A binder for this site on the acylphosphatase from a Candidatus Aenigmatarchaeota archaeon faced a mixed chemical problem. Arginines and a lysine lay near acidic side chains, an exposed phenylalanine and a glycine-containing loop, so charge, nonpolar surface and bare backbone all had to be accommodated together.

Target sequence: MEGKESTIKAGYEKTRAHVVITGRVQGVFFRSTLRSKAKLYEIRGWTRNRQDGSVEALFEGDPDRVQKMITFCWEGPPGAEVDNVDVEYKKPRMDLTGFEIKH

Starting nanobody (VHH): QVQLVESGGGSVQPGGSLRLSCVVSGYTYGVDNLGWFRQVPGKGLEWVSGIYVDDGTTYYADSVKGRFTISQDNAKNTVYLQMNSLKPEDTAMYYCAAEIRYDSSGDLEAYWGKGTQVTVSS

In silico complex, binder last:
């Protein structure tokens, strides 16, 4: 079924993903590392620390690069002990111009 | 230019103490948080401790909890790592790192010092 669809990568098709990363994930430079990778992969969005100890982010960009961001969220920077990455896909809005760290 | 300069490393016997210092300079918009990392040659980088500048919240790796204390002196732009009850497995190059706001939006980049050696042996 899905394997019979065109293999033409939709360079115009984007993915938007909202993620919540739980575990020992604050205080380990998660936010700045996500920003650096987002710049490398041309991902737009944001990240922030939440009061409950989690790291929250929004990623919008090419599907394969958004997947690389999500894969990194499971690994985390040194010192991170990631328990879970909750991913919610949303309709792309293309309303973001960069990747910022929110407070 | 942002600089992080570590000092206070050295050699001690097991059970001894050392105090590491890291002076941060050259930033324009402020330091968000600082951390200590360490590396044994041939091993990956290991996170040790962190502190948020604004509220003073501290974090520690399980391997150092109760033995190491991170603290800051904002008037001197300095972070400290007090290392007590040192063990041979604490032997490593210790690096200071900081997430620093690089513009008025509060966006962050990470900066690293060159490291200071800590050696714990009989």
């Amino acid at each position: 079924m899905e394997g019979k669809e065109s293999t033409i990568k939709a360079g115009y098709e984007k993915t938007r993903a909202h993620v919540v990363i739980t575990g020992r994930v604050q205080g380990v430079f998660f936010r700045s590392t996500l920003r650096s990778k987002a710049k490398l992969y041309e991902i737009r969005g944001w990240t922030r620390n939440r009061q409950d100890g989690s790291v929250e982010a929004l990623f919008e960009g090419d599907p394969d690069r958004v997947q690389k961001m999500i894969t990194f969220c499971w690994e985390g920077p040194p010192g991170a002990e990631v328990d879970n990455v909750d991913v919610e896909y949303k309709k792309p809005r293309m309303d973001l111009t960069g990747f910022e760290i929110k407070h | 230019q942002v600089q992080l300069v570590e000092s206070g490393g050295g050699s001690v016997q097991p059970g001894g103490s050392l105090r590491l210092s890291c002076v941060v300079s050259g930033y324009t918009y402020g330091v968000d948080n600082l951390g200590w990392f360490r590396q044994v040659p041939g091993k990956g980088l290991e996170w040790v401790s962190g502190i948020y500048v604004d509220d003073g919240t501290t974090y520690y790796a399980d391997s150092v909890k109760g033995r190491f204390t991170i603290s800051q002196d904002n008037a001197k732009n300095t972070v400290y790592l007090q290392m007590n009850s040192l063990k041979p497995e604490d032997t490593a190059m210790y690096y200071c790192a900081a997430e620093i706001r690089y513009d008025s939006s509060g966006d962050l980049e990470a900066y690293w010092g060159k490291g200071t050696q800590v050696t714990v042996s009989s």

All structures and outcomes here were computed, and the verdicts rest on predicted interfaces rather than measured affinities. Numbering runs sequentially along each chain, not by an antibody scheme. Every edit was made in the binder, and each design was built on and compared with the running best, initially the starting nanobody. Edits were dropped unless described as carried forward.

## Design 1

The edits p.Tyr52Asn + p.Ala97Met + p.Ala110Thr were strongly disfavored by the calculation. In CDR2, Tyr52 had hydrogen-bonded to the target's Asn49 and Gly27 backbone, while both CDR3 alanines had rested against the target's Phe29. The variant could not be placed reliably. Lost reach at 52 or crowding around the phenylalanine might have been responsible, but the edits could not be separated.

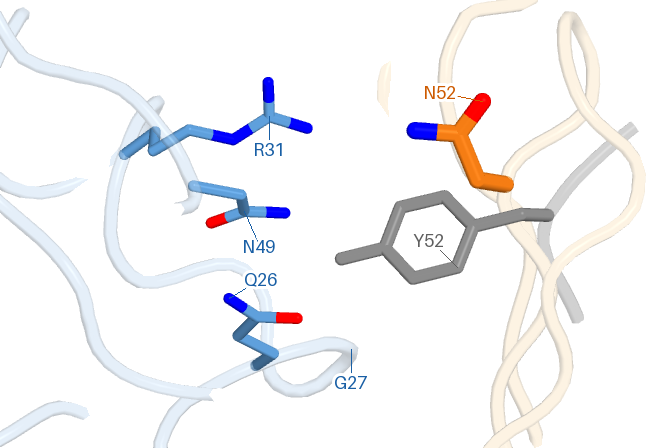
The p.Tyr52Asn edit near target Gln26, Gly27, Arg31 and Asn49, with the old side chain gray, the new one orange and target residues blue. The close-ups each come from a single predicted structure, whose polar contacts are dashed; a bond that most other predictions lack is treated as absent in the text.

## Design 2

With p.Glu99Tyr, predicted binding was much weaker. This CDR3 glutamate had formed a salt bridge with the target's Arg31, hydrogen-bonded to its Ser32 through side chain and backbone, and lain against its Phe29. No dependable binding mode emerged for the variant. A bulky, neutral ring probably could not replace a carboxylate so closely surrounded by partners.

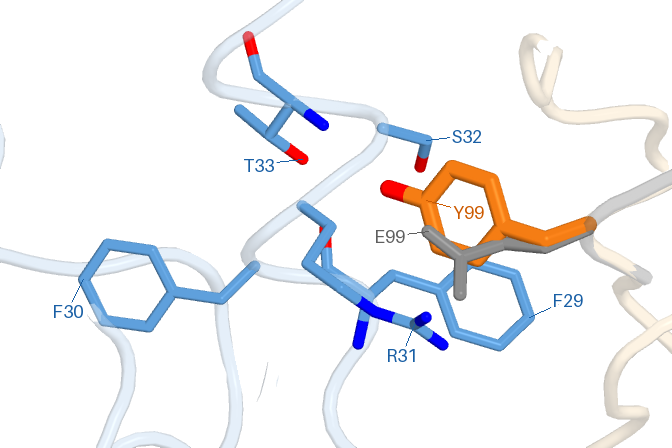
The p.Glu99Tyr edit laid onto the earlier design's pose, with target Phe29, Arg31 and Ser32.

## Design 3

The CDR1 edit p.Asp32Gln was predicted to weaken binding greatly. Aspartate had paired with the target's Arg31, whereas glutamine found no lasting partner. The binder's Asn33 gained contact with target Phe29, but this evidently did not compensate. An amide can hydrogen-bond, yet it lacks the charge that attracts an arginine.

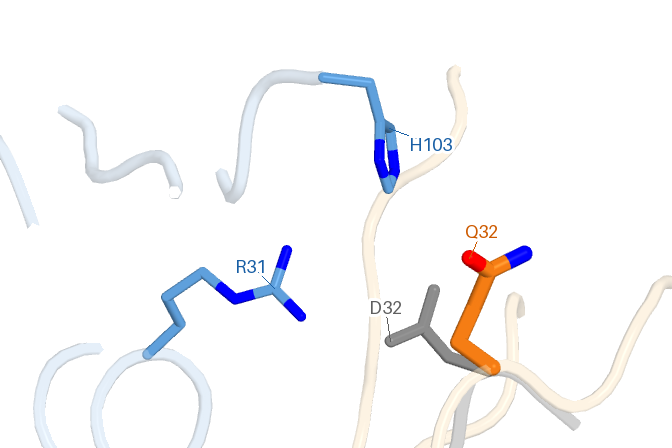
The p.Asp32Gln edit beside target Arg31 and His103.

## Design 4

The edit p.Asn33Leu was predicted to boost binding greatly. In CDR1, asparagine had only grazed the target's Phe29 and Arg31, while leucine settled against Gly27 and Phe29. Elsewhere, binder Trp47 added packing with target Gly27 and the binder's Leu108 backbone bonded to target Arg35, though binder Ala110 left the phenylalanine.

Leucine is close to asparagine in size but nonpolar, so it probably covered the aromatic ring without burying an unpaired amide. The edit was carried forward in the new running best.

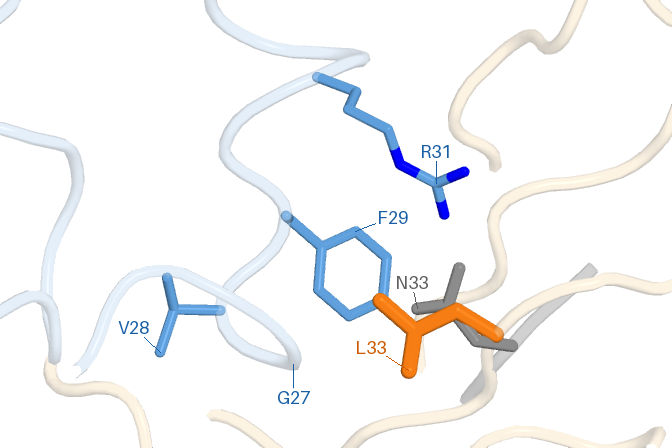
The p.Asn33Leu edit with target Gly27, Val28, Phe29 and Arg31.

## Design 5

For p.Leu33Glu + p.Gly50Thr + p.Ala97Thr, the predicted effect was strongly negative. Binder Leu33 and Ala97 had both touched the target's Phe29, and Gly50 in CDR2 had just reached its Gly27. The variant's position on the target was uncertain. A charge beside the ring and branched side chains in small spaces were plausible costs, though none was tested alone.

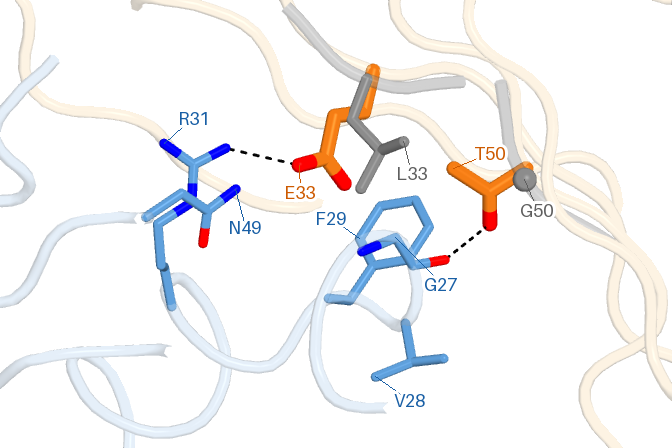
The p.Leu33Glu and p.Gly50Thr edits near target Gly27, Val28 and Phe29.

## Design 6

The CDR3 edits p.Tyr102Val + p.Ser105Gly + p.Asp107Asn were strongly favored by the calculation. Position 102 had no persistent contact before or after, and the new Gly105 only brushed the target's Ile101 and His103. Asn107 gave up aspartate's salt bridge with target Arg35 but lay against that arginine, keeping the contact with target Glu100 and the hydrogen bond to the Ile101 backbone. Binder Leu108 lost contact with target His103.

A neutral amide may have eased repulsion from the target's Glu100, or the loop may have settled differently. No single edit could take the credit, and all three were carried forward in the new running best.

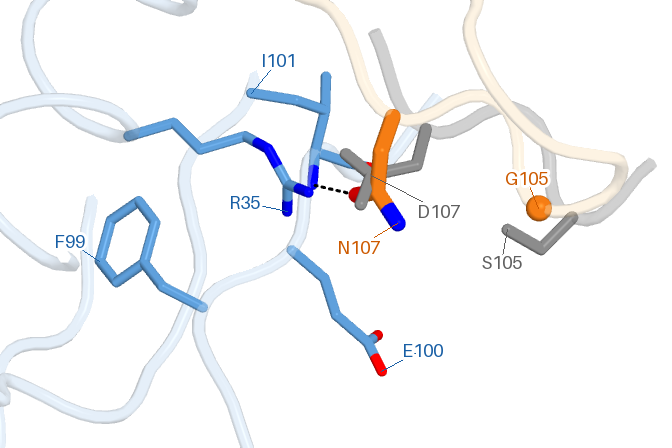
The p.Asp107Asn and p.Ser105Gly edits with target Arg35, Glu100 and Ile101.

## Design 7

Predicted binding was far weaker with p.Glu99Leu. Leucine kept the contact with the target's Phe29 but lost the salt bridge to Arg31 and the hydrogen bonding to Ser32. Binder Asp32 and Arg101 picked up bonds to target His103, while binder Gly106 lost its own. As with tyrosine, the likely lesson was that nonpolar surface could not stand in for the carboxylate.

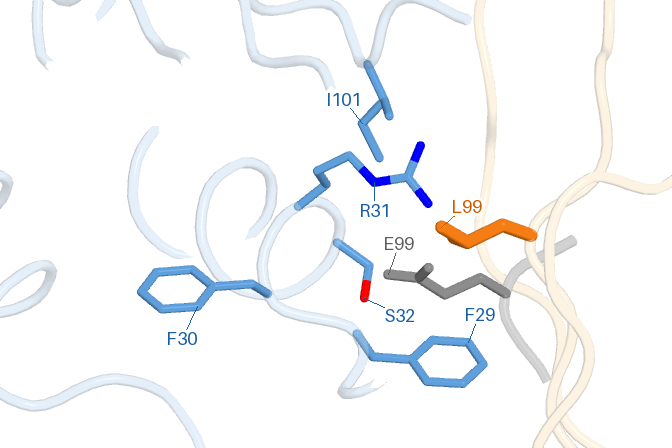
The p.Glu99Leu edit with target Phe29, Arg31 and Ser32.

## Design 8

Together, p.Val31Pro + p.Asp103Gly + p.Asn107Gly were predicted to diminish binding sharply. Binder positions 31 and 103 stayed clear of the target. Gly107 retained only a faint touch on target Ile101, losing asparagine's backbone hydrogen bond there and its contacts with Arg35 and Glu100. The salt bridge from binder Glu109 to target Lys39 also disappeared. Removing the side chain at 107 was a plausible cause, although proline and glycine could also have reshaped the loops.

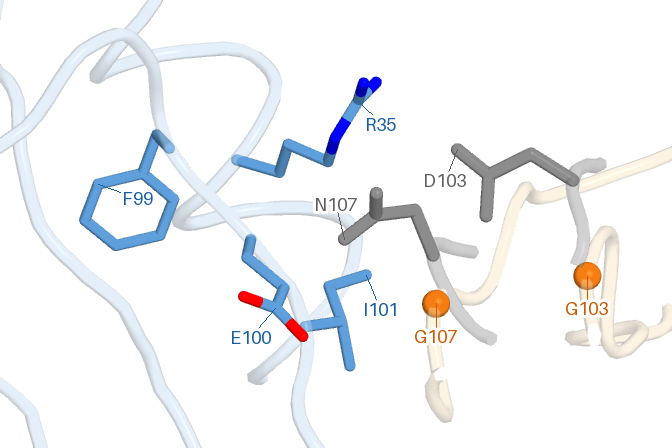
The p.Asn107Gly and p.Asp103Gly edits near target Arg35, Glu100 and Ile101.

## Design 9

The calculation strongly disfavored p.Tyr59Leu. The CDR2 tyrosine had lain against the target's Gln26 and Gly27, which leucine scarcely reached. Trp47, in the binder's framework, also lost contact with target Arg24 and Pro78. A broad, flat ring seemed to suit this stretch of the target better than a shorter, branched chain.

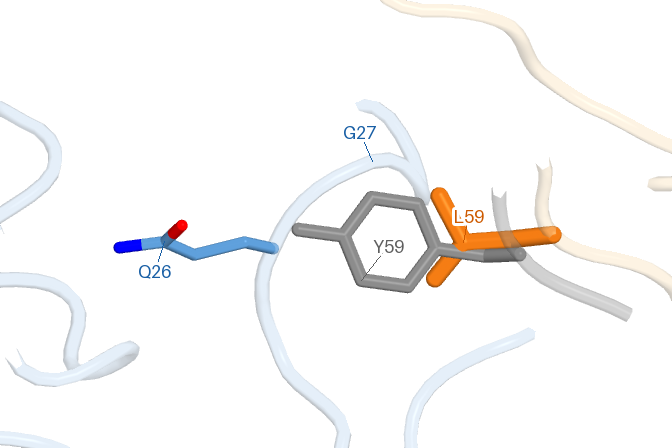
The p.Tyr59Leu edit beside target Gln26 and Gly27.

## Design 10

The predicted effect of p.Asp32Arg was large and negative. It replaced the acidic partner of the target's Arg31 with another arginine, and the calculation settled on no trustworthy complex. Repulsion and extra bulk may have contributed, but the earlier glutamine suggested that losing the negative charge was already costly.

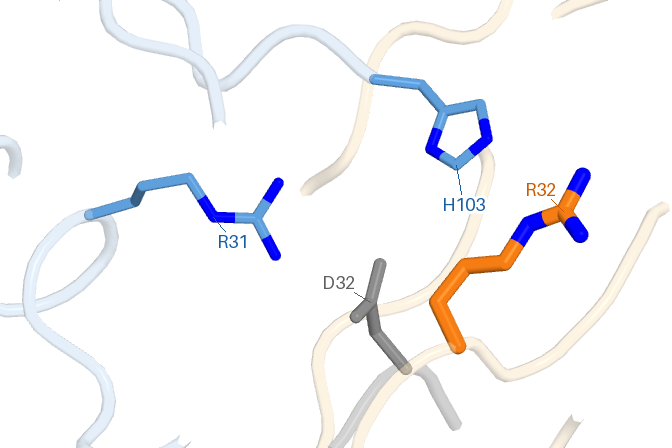
The p.Asp32Arg edit near target Arg31 and His103.

## Design 11

The CDR3 edits p.Ala98Val + p.Gly105Leu + p.Asn107Lys were predicted to weaken binding substantially. Valine, like alanine, merely grazed the target's Phe29, and Leu105 had no regular partner. Lys107 lost asparagine's contacts and brought a positive charge close to target Arg35. Binder Leu108 gained a backbone hydrogen bond with target Ile101, but the bridge to target Lys39 broke. Charge repulsion was a reasonable suspect, though not an isolated one.

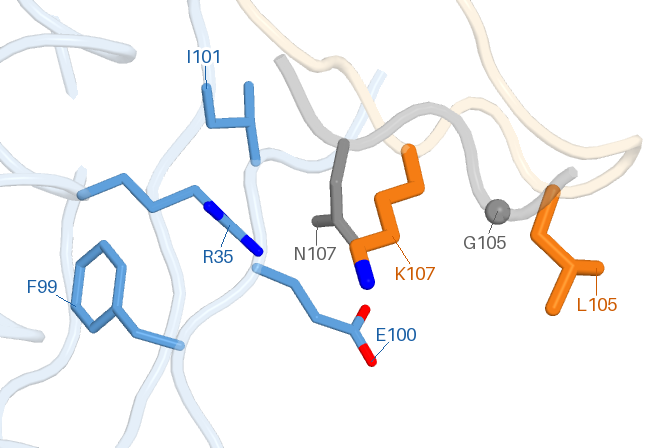
The p.Asn107Lys and p.Gly105Leu edits with target Arg35, Glu100 and Ile101.

## Design 12

With p.Gly106Glu in CDR3, predicted binding became much weaker. Like glycine, glutamate bonded through its backbone to the target's His103, so the local contact did not explain the result. However, neighboring Asn107 of the binder lost its contacts with target Arg35 and Glu100. Glycine may have permitted a loop shape that residues with side chains adopt less easily.

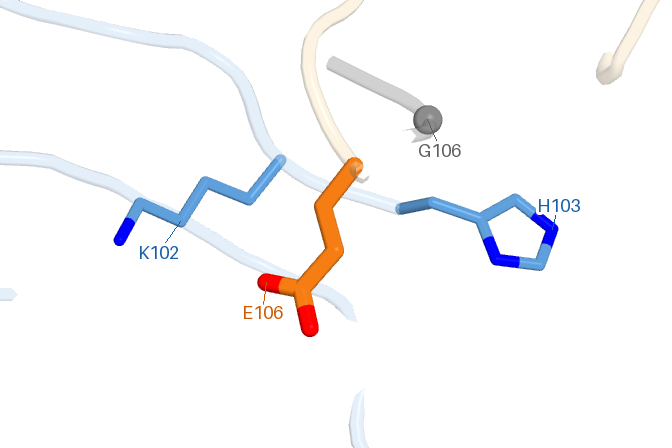
The p.Gly106Glu edit near target Lys102 and His103, with the old binder laid onto the new pose.

## Design 13

The combination p.Asp32Arg + p.Leu34Asn + p.Glu99Asp was heavily disfavored by the calculation. Both acids had paired with the target's Arg31, and binder Leu34 had skimmed its Phe29. No credible arrangement was found for the variant. Since arginine at 32 had done the same alone, this design could not show whether a shorter acid was acceptable at 99.

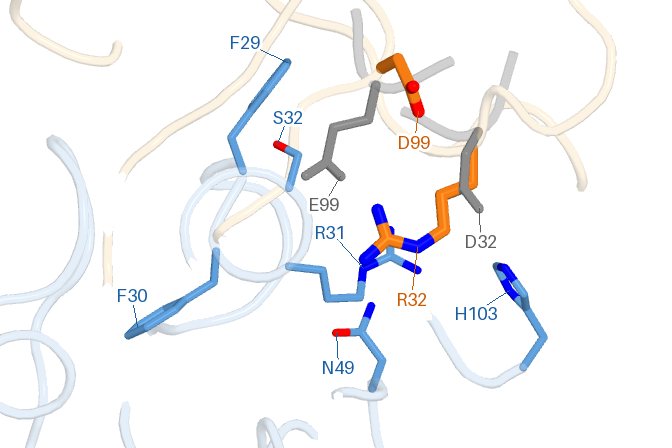
The p.Glu99Asp and p.Asp32Arg edits laid onto the earlier design's pose, with target Phe29, Arg31, Ser32 and His103.

## Design 14

The edit p.Tyr52Phe was predicted to diminish binding greatly. The ring still lay against the target's Gln26 and Gly27, but hydrogen bonding to the Gly27 backbone and Asn49 vanished. Binder Trp47 and Tyr60 also lost their contacts with target Arg24. Because only a hydroxyl had been removed, the comparison suggested that this group helped hold the binder in register with the target loop.

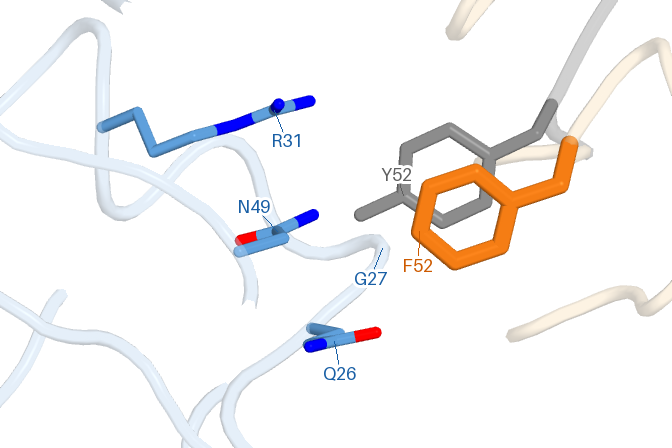
The p.Tyr52Phe edit with target Gln26, Gly27 and Asn49.

## Design 15

For p.Tyr52Lys + p.Gly106Val + p.Leu108Phe, predicted binding was far weaker. Lys52 hydrogen-bonded to the target's Gln26 but reproduced none of tyrosine's interactions. Val106 traded the bond to target His103 for contact with Glu100 and Lys102, and Phe108 kept leucine's contact with target Ile101 but not with Arg31. Positions 52 and 106 had each been sensitive alone, so the share due to phenylalanine remained unknown.

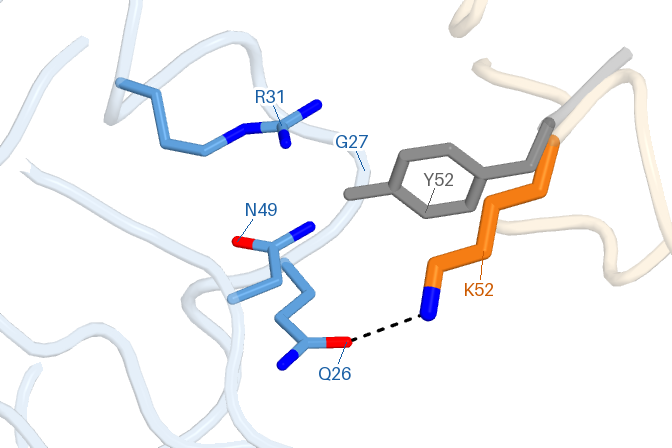
The p.Tyr52Lys edit near target Gln26, Gly27 and Asn49.

## Design 16

The edits p.Asp32Asn + p.Gly50Arg + p.Tyr52Ile had a strongly negative predicted effect. Asn32 lost the salt bridge to the target's Arg31, and Ile52 hardly reached its Gly27. Arg50 contacted target Val28 and bonded to the Gly27 backbone, but sat near the like-charged Arg24, while binder Trp47 lost its hold on Arg24 and Gly27. The new contacts apparently could not repay the combined losses.

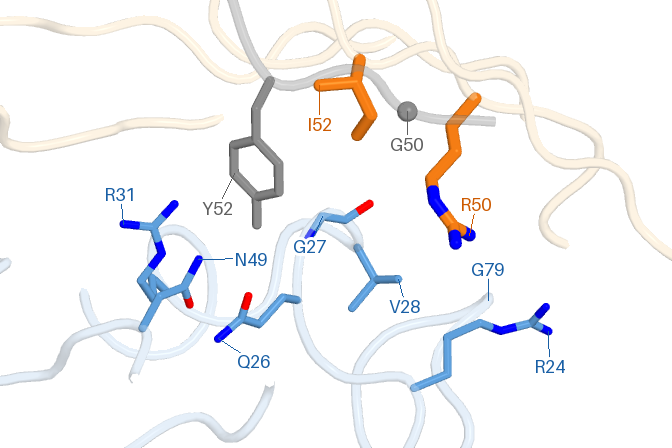
The p.Gly50Arg and p.Tyr52Ile edits with target Arg24, Gly27, Val28 and Asn49.

## Design 17

The edit p.Tyr59Asn was predicted to weaken binding markedly. Where tyrosine had covered the target's Gln26 and Gly27, asparagine made only glancing contact with Gln26, and binder Tyr52 lost its contact with that glutamine. Polar and nonpolar replacements had now fared alike, which pointed to the ring's size and shape as the useful properties.

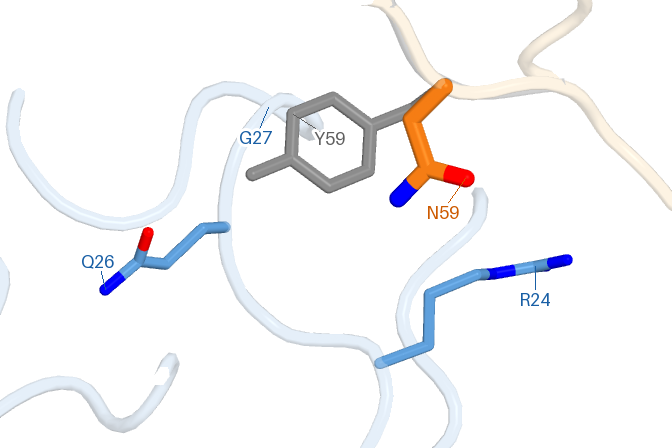
The p.Tyr59Asn edit near target Arg24, Gln26 and Gly27.

## Design 18

The calculation strongly disfavored p.Tyr52Ser + p.Gly106Asp + p.Leu108Pro. Ser52 offered a hydroxyl but did not engage the target, presumably being too short. Asp106 still bonded to target His103, whereas Pro108 touched target Ile101 but no longer Arg31. Binder Asp32 also lost its salt bridge with that arginine. Any of the three edits could have contributed.

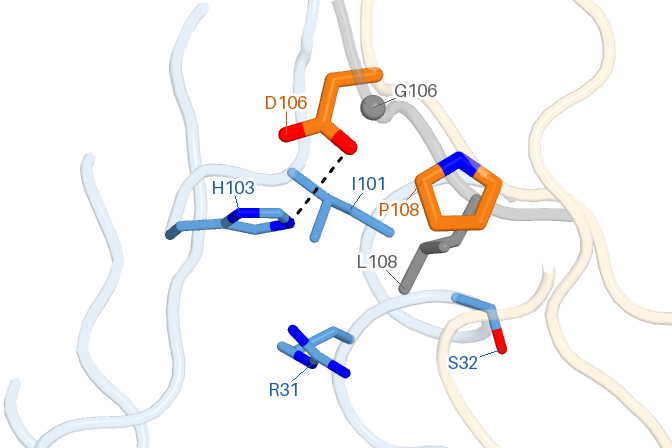
The p.Leu108Pro and p.Gly106Asp edits with target Arg31, Ile101 and His103.

## The overall best design

Design 6 was the overall best, carrying p.Asn33Leu + p.Tyr102Val + p.Ser105Gly + p.Asp107Asn. Its interface was modelled with confidence, and its predicted binding was much stronger than that of the starting nanobody.

Final sequence: QVQLVESGGGSVQPGGSLRLSCVVSGYTYGVDLLGWFRQVPGKGLEWVSGIYVDDGTTYYADSVKGRFTISQDNAKNTVYLQMNSLKPEDTAMYYCAAEIRVDSGGNLEAYWGKGTQVTVSS

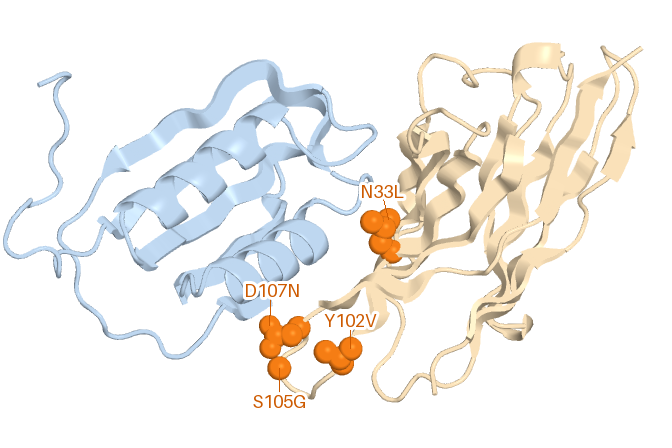
The whole final complex, with the target pale blue, the binder pale orange and side chains that differ from the start as orange spheres.

## What this target wanted from a binder

The predictions favored acids at binder positions 32 and 99, both paired with the target's Arg31, with Glu99 also bonding to its Ser32. Around target Phe29 they favored nonpolar cover, most clearly from binder Leu33, alongside Phe37 and Ala97. Along the target's Gln26 and Gly27, they favored tyrosines at binder positions 52 and 59, the first with its hydroxyl intact. Binder Trp47 also covered this loop, and Asp62 and Glu109 paired with target Arg24 and Lys39, but those three were never edited.

In CDR3, the predictions favored glycine at 106. Asparagine at 107 and leucine at 108 accompanied the best result, though their evidence came only from combined edits. The changes to avoid, by these calculations, were neutralizing or reversing the acids facing target Arg31, replacing either CDR2 tyrosine, and enlarging Gly106. Placing positive charges beside the target's arginines also appeared unfavorable.